Target, a type IV restriction endonuclease Mrr domain-containing protein from Cnuibacter physcomitrellae (possibly a single domain of it): MAAGLLSEDDVVRSVMAHLKAGGWTIESFALSHQHGDDIVAVRGMEKLLVEAKGEGSSRVGSRRHGLAFNRNQVRTHVSVAVVRAMQVVSSAHAAAAIALPSNVLHRSEVTRIAVALRMIGVQVFWVAADGSVELQA

Starting design, an 82-residue minibinder: QSSSSSSDNAELEAERKSLIEILDKLISRIEEEIARLESSSSGASSREQRREELRALRDARDWLEEALRDVREEMREQRRRS

The two are predicted to dock like this:
């Protein structure tokens, strides 16, 4: 596939590995062609739902398959992830996070809304090209 | 095959409308916090800290408003294509 682009599935797999290493049990997950929440994890009495996004379109046949998102596309898909995380916090009695590729555009856009993410209690996982994952404090 | 199924389009439009509603609510919450900080003259925060907090809130609001405009434009483009 296109070299250097993290797919949404790559992000999901990396975050699941990170969570397992941190003592989480993965209750369920969904890849790009599956229905359901991207990741549902539990640890003791804690439950975490993670919404994941990749660096570009993962749909085969789309006009932008294999291309990285531009700034406006990053803003749009980050906003979708944030809204879904807000819905989780409001209704599912679970913690929520979004998982994003650790690149300049995604970090720049998230920095602009860091205060909003803190207001709603949404965590951010940064996924690097090598699969390593960092939780933003 | 050419314009996708009407069921898929209806689901996408409903998701976009829900996204718009939730983004509006988050913007409103941010505007309430801005108003609170602007009306507070003697909170625990220093003047500089309060100014930084206001700047961060305004930047987040502007970002969300930009995202809202992008979603609305996507919906208009989807309707033209159908």
């Amino acid at each position: 596939m296109a070299a250097g682009l993290l797919s949404e599935d790559d992000v999901v797999r990396s975050v699941m590995a990170h969570l397992k290493a941190g003592g989480w049990t993965i209750e369920s997950f969904a890849l790009s062609h599956q229905h359901g929440d991207d990741i549902v994890a539990v640890r003791g009495m804690e439950k975490l739902l993670v919404e994941a996004k990749g660096e570009g379109s993962s749909r085969v046949g789309s006009r932008r398959h294999g291309l990285a998102f531009n700034r406006n596309q990053v803003r749009t898909h980050v906003s979708v992830a944030v809204v879904r995380a807000m819905q989780v916090v409001s209704s599912a009695h679970a913690a929520a996070a979004i998982a994003l590729p650790s690149n300049v555009l995604h970090r720049s856009e998230v920095t602009r809304i860091a205060v909003a993410l803190r207001m709603i209690g949404v965590q951010v996982f940064w996924v690097a090209a090598d699969g390593s994952v960092e939780l933003q404090a | 095959q050419s314009s996708s199924s009407s069921s898929d389009n209806a689901e996408l439009e409903a998701e976009r409308k829900s996204l718009i509603e939730i983004l509006d609510k988050l913007i409103s919450r941010i505007e309430e916090e801005i108003a609170r900080l602007e009306s507070s003259s003697s909170g625990a925060s220093s003047r500089e800290q309060r100014r930084e907090e206001l700047r961060a809130l305004r930047d987040a609001r502007d970002w969300l408003e930009e995202a809202l405009r992008d979603v609305r434009e996507e919906m208009r483009e989807q309707r033209r294509r159908s």

The site was a helical surface spanning target residues R75 to Q87 and E109 to I120. The binder's first helix laid L19, I22, L23, L26 and I30 across target V80, V83, M86 and M119. Its second helix placed A56 and L57 on target V115, W63 between the two target segments, and E66 and D70 beside target R75.

All structures and binding effects described here came from computation, not experiment. Each candidate was built from, and compared with, the best design so far, called the incumbent. Substitutions always refer to the binder.

## Candidate 1: position 15

With E to K at position 15, predicted affinity fell. E15, on the first helix, had made no stable contact, and the candidate could not be placed reliably on the target. Repulsion from nearby target R84 was a possible cause.

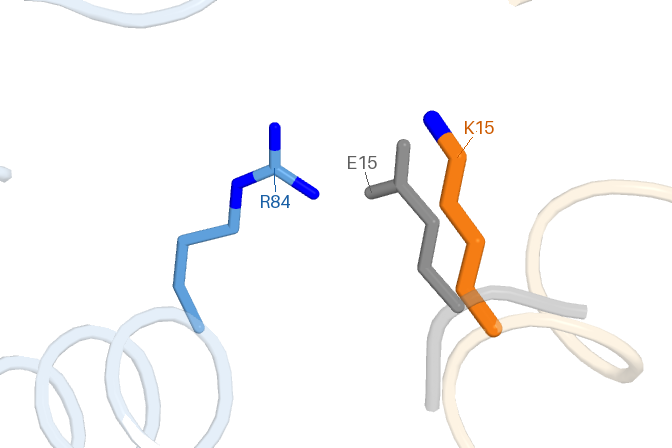
E to K at position 15 near target R84, with the old side chain gray, the new one orange and target residues blue. In every panel, a dashed line is a polar contact in that particular model; the text follows the consensus of the predictions, so the two can differ.

## Candidate 2: positions 63 and 66

W to Y at position 63 with E to D at position 66 was predicted to be severely damaging. W63 had rested against target R75, V78, S79, E109, R112 and I113 and hydrogen-bonded to E109, while E66 had formed salt bridges with R75 and R112. No dependable binding mode remained. The smaller ring and shorter acid may both have lacked reach, but their effects were not separated.

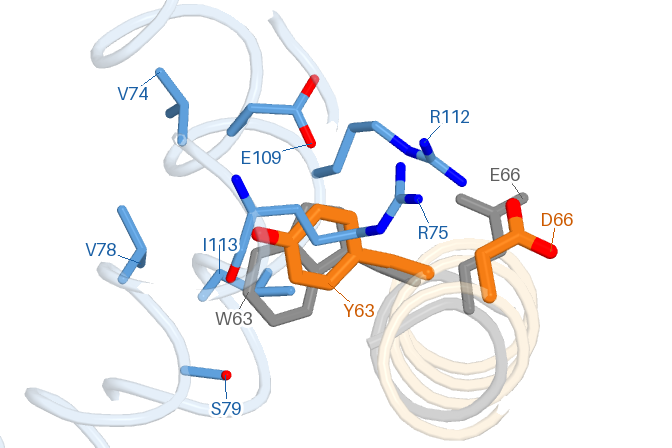
W to Y at position 63 and E to D at position 66, overlaid on the earlier pose with target R75, V78, S79, E109, R112 and I113.

## Candidate 3: positions 57 and 62

L to I at position 57 plus D to F at position 62 underperformed badly in silico. On the second helix, L57 had contacted target V115, and D62 had only grazed target R112. The candidate's placement was uncertain, so contacts could not show whether the branched isoleucine or the bulky replacement for an acid was responsible.

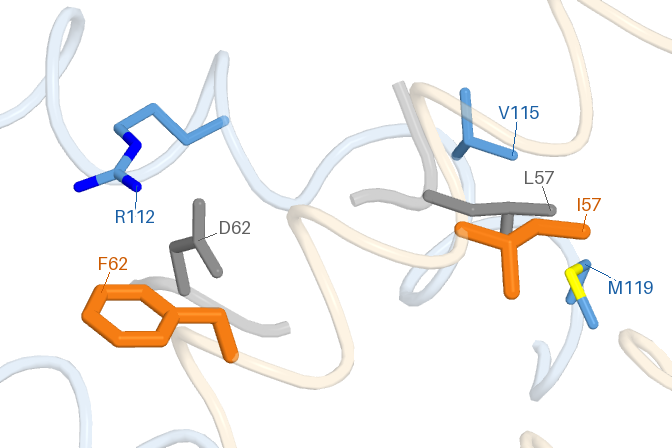
L to I at position 57 and D to F at position 62, with target R112, V115 and M119.

## Candidate 4: position 66

Predicted affinity rose with E to L at position 66, and this candidate became the incumbent. Leucine gave up the salt bridges to target R75 and R112 but still lay against R75. Exposed salt bridges often contribute little, and leucine favors helices and can cover arginine's aliphatic stem, which may have made the exchange worthwhile.

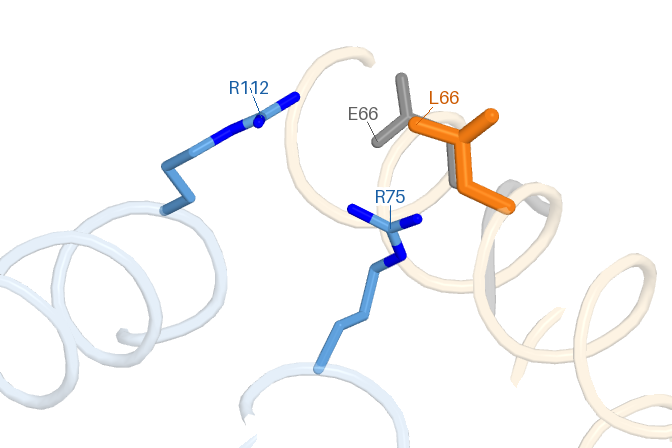
E to L at position 66, with target R75 and R112.

## Candidate 5: position 64

L to F at position 64 underperformed in silico and was set aside. L64, on the second helix, had lacked a lasting contact. The ring reached target I113, and binder R29 picked up target I120, so the contacts did not explain the decline.

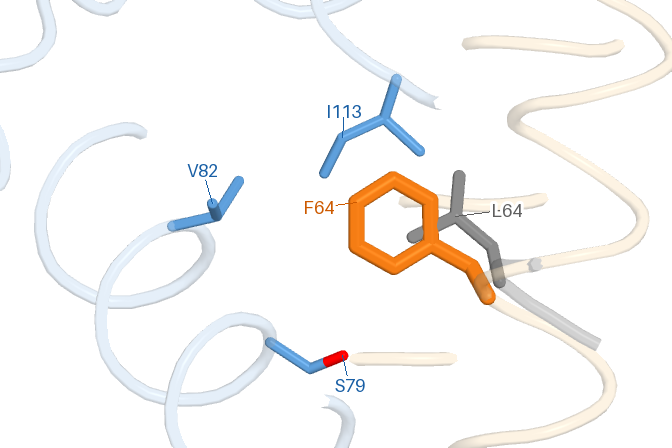
L to F at position 64, with target S79, V82 and I113.

## Candidate 6: positions 63 and 64

Combining W to F at position 63 with L to F at position 64 lowered predicted affinity. F64 met target S79 and V82, but F63 lost tryptophan's contacts with S79 and R112 and its hydrogen bond to E109, which phenylalanine's ring cannot donate. The binder also shifted: L26 left target M86, I30 left M119, and L57 moved from V115 to A116 and M119.

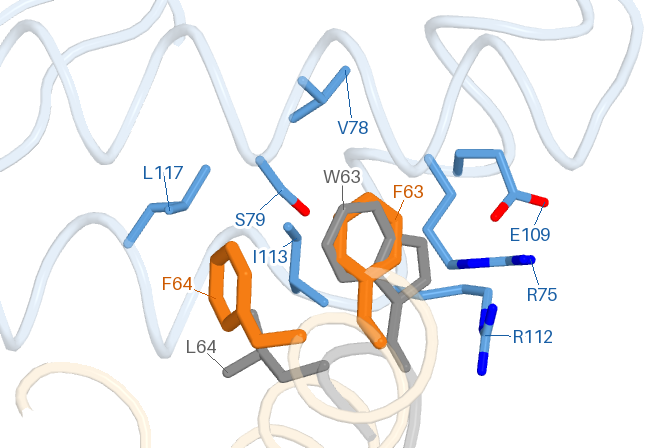
W to F at position 63 and L to F at position 64, with target R75, V78, S79, E109, R112 and I113.

## Candidate 7: positions 23 and 64

L to F at position 23 together with L to F at position 64 was predicted to be advantageous, and both were carried forward. F23 kept leucine's contact with target V83 and added S79. The formerly idle position 64 now covered target S79, V82 and I113. Binder L26 gained target I120, although W63 packed less against E109.

Only F23 distinguished this design from candidate 5, so it helped when F64 was present. The rings, converging on target S79 from different helices, may have supported each other.

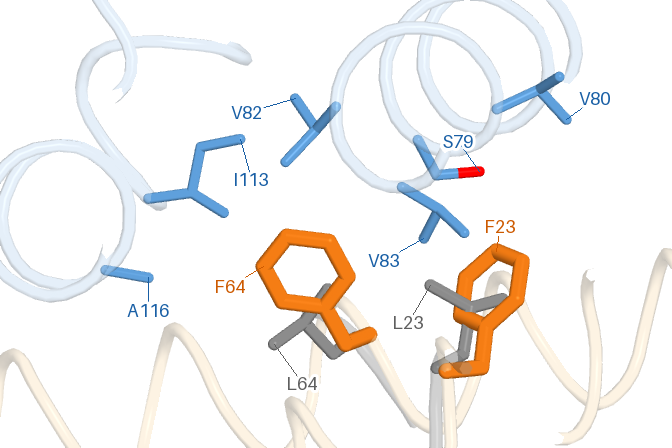
L to F at positions 23 and 64, with target S79, V80, V82, V83, I113 and A116.

## Candidate 8: position 26

L to A at position 26 was predicted to be damaging. Leucine had spanned target M86 and I120, whereas alanine touched V83 and M86 in a displaced pose. Binder R29 lost its hydrogen bond to the backbone of target M119, and I30 lost contact with that residue. A methyl group was probably too small to preserve the fit.

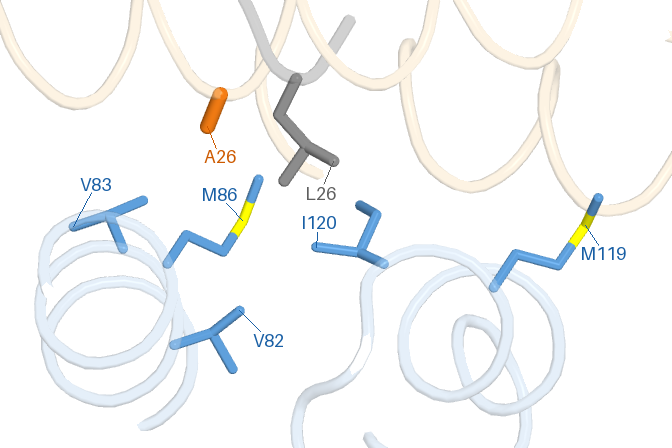
L to A at position 26, with target V82, V83, M86, M119 and I120.

## Candidate 9: positions 15 and 66

E to A at position 15 with L to E at position 66 was predicted to be tolerated, with essentially no change, and the incumbent stayed. Alanine removed a salt bridge that E15 had by then formed with target R84, while E66 restored those with R75 and R112. Binder F64 also traded target S79 and V82 for A116. The effects may have offset each other, or each may have been small.

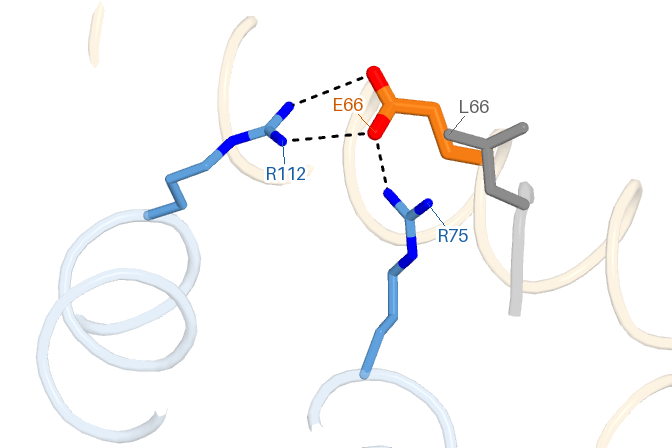
L to E at position 66, with target R75 and R112.

## Candidate 10: positions 26 and 57

Predicted affinity fell sharply with L to F at position 26 and L to G at position 57. The leucines had contacted target M86 and I120, and V115, respectively, and the candidate yielded no trustworthy complex. The ring may have crowded its site, while glycine removed a hydrophobic side chain and may have loosened the second helix.

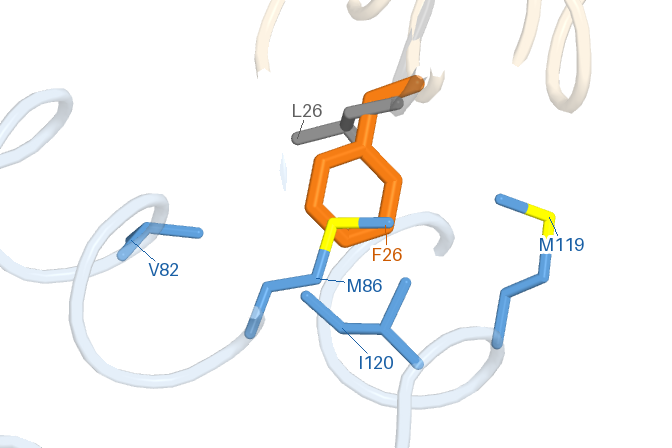
L to F at position 26, overlaid on the earlier pose with target V82, M86, M119 and I120.

## Candidate 11: positions 26 and 64

L to K at position 26 and F to V at position 64 together underperformed by a wide margin in silico, with no well-defined pose. Lysine would have brought a charge to nonpolar target M86 and I120, and valine was probably too short to replace the ring on S79, V82 and I113. Either could have accounted for the loss.

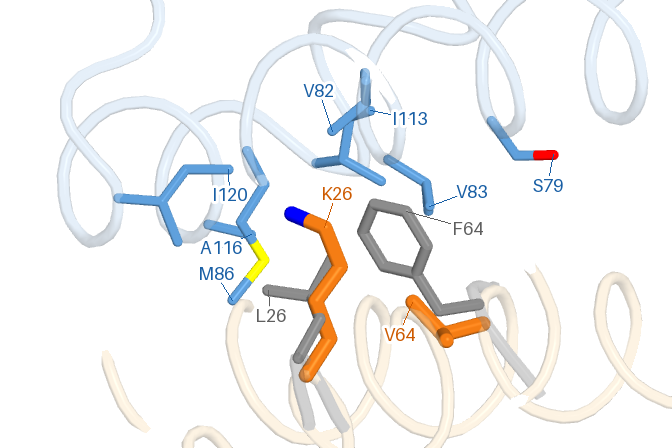
L to K at position 26 and F to V at position 64, overlaid on the earlier pose with target S79, V82, M86, I113 and I120.

## Candidate 12: position 64

F to H at position 64 caused a large drop in predicted affinity. Histidine retained target S79 but lost V82 and I113. Despite new contacts elsewhere, binder L26 came away from target M86 and I120, and R29 lost its backbone partner at M119. A smaller, polar ring apparently suited this hydrophobic patch poorly.

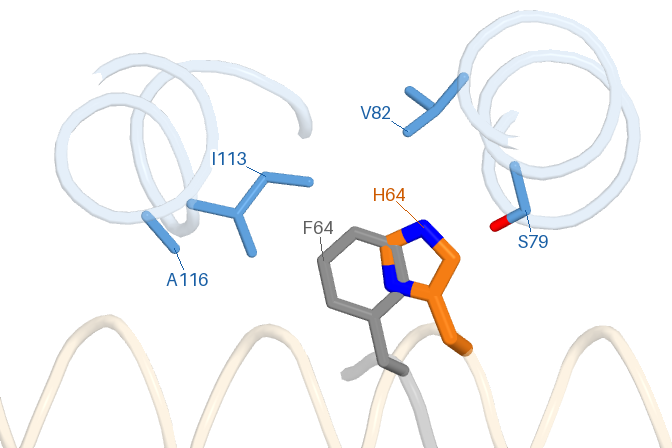
F to H at position 64, with target S79, V82, I113 and A116.

## Candidate 13: position 23

The candidate carrying F to M at position 23 underperformed in silico. Like the original leucine, methionine reached target V83 but not S79, and binder L26 lost target I120. This suggested that the broad, rigid ring mattered beyond hydrophobicity alone.

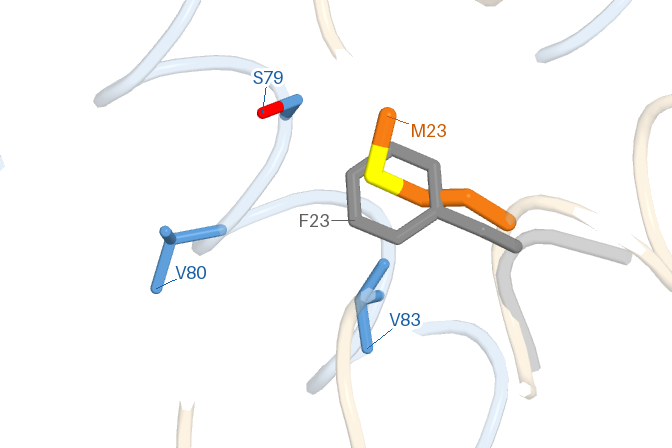
F to M at position 23, with target S79, V80 and V83.

## Candidate 14: positions 63 and 70

W to F at position 63 with D to Q at position 70 was predicted to be highly damaging. F63 covered much the same surface as tryptophan but lacked the hydrogen bond to target E109. Q70 merely touched target T76, where aspartate had hydrogen-bonded to it and formed a salt bridge with R75. The lost polar interactions were a plausible cause, though neither substitution was isolated.

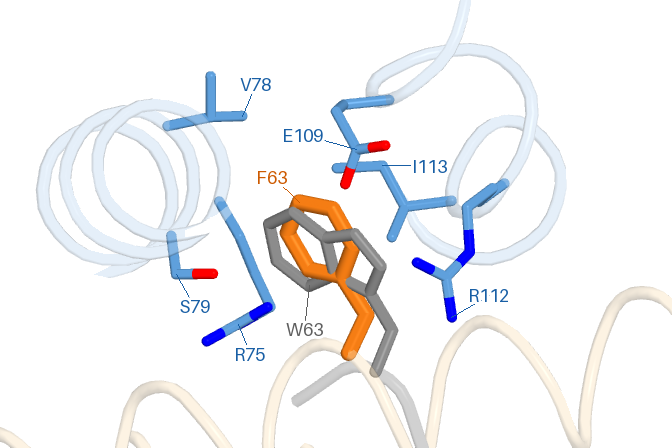
W to F at position 63, with target R75, V78, S79, E109, R112 and I113.

## Candidate 15: positions 22 and 67

With I to G at position 22 and A to V at position 67, predicted affinity rose, giving a new incumbent. I22 had rested on target V83, whereas glycine only brushed V83 and Q87. Position 67 exchanged target R75 for T76 and S79.

The binder repositioned: S18 gained a backbone hydrogen bond with target Q87, E53 reached M119, and L26 moved from M86 and I120 to V82, while R29 lost its hydrogen bond to M119. Less bulk on one helix and more on the other may have allowed better seating, but neither substitution could be credited alone.

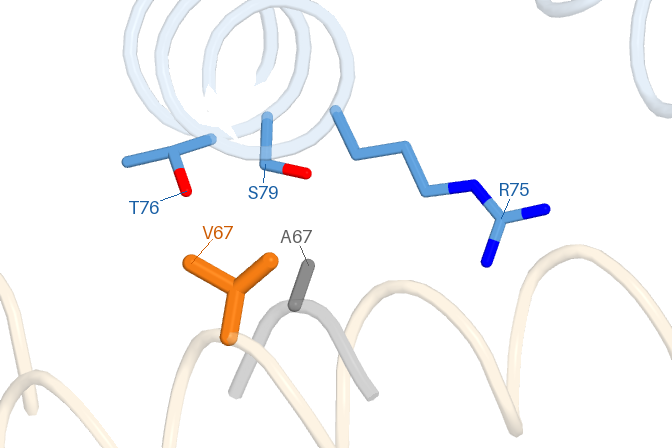
A to V at position 67, with target R75, T76 and S79.

## Candidate 16: positions 56 and 57

A to W at position 56 plus L to I at position 57 reduced predicted affinity. W56 added target R112 to alanine's contact with V115, and I57 kept leucine's partners, now A116 and M119. However, binder R55 and W63 lost hydrogen bonds to the backbone of target R112 and R75, respectively, although W63 gained one to E109. The added bulk or branching may have disturbed the second helix's fit.

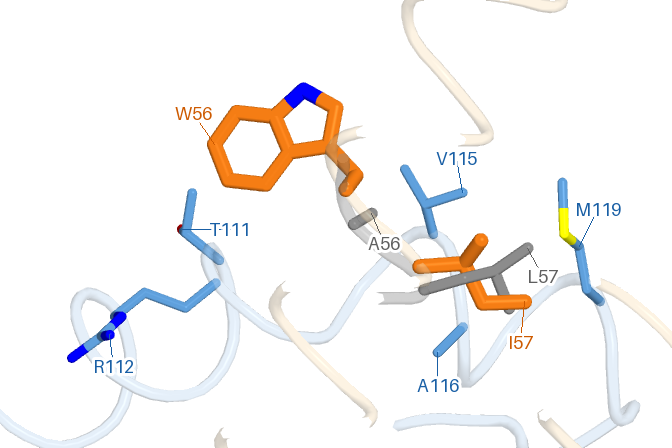
A to W at position 56 and L to I at position 57, with target R112, V115, A116 and M119.

## Final design and target preferences

Candidate 15 was the best overall and greatly outperformed the starting design in silico, with a confidently modelled interface. It carried G22, F23, F64, L66 and V67.

Final sequence: QSSSSSSDNAELEAERKSLIEGFDKLISRIEEEIARLESSSSGASSREQRREELRALRDARDWFELVLRDVREEMREQRRRS

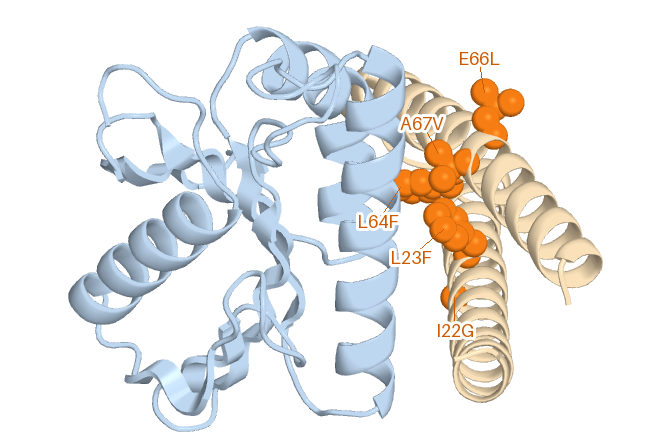
The final complex, with the target pale blue, the binder pale orange and side chains that differ from the start as orange spheres.

The predictions favored a hydrophobic center with paired phenylalanines at binder positions 23 and 64, over target S79 and V83; F64 without F23 was unfavorable. They favored tryptophan at 63, which finally lay against target R75, V78, E109, V110 and I113 and hydrogen-bonded to S79 and the R75 backbone. Leucines suited position 26, on target V82, and position 57, on A116 and M119. Glycine at 22 and valine at 67 were favored as a pair.

At the edges, the predictions supported leucine at 66, although glutamate was tolerated alongside A15, and the best design kept E15 facing target R84 and retained D70. They argued against lysine at 15, methionine at 23, alanine at 26 and histidine at 64. Every candidate that replaced W63 or L57, or enlarged A56, also did worse in silico, though always with a second substitution present.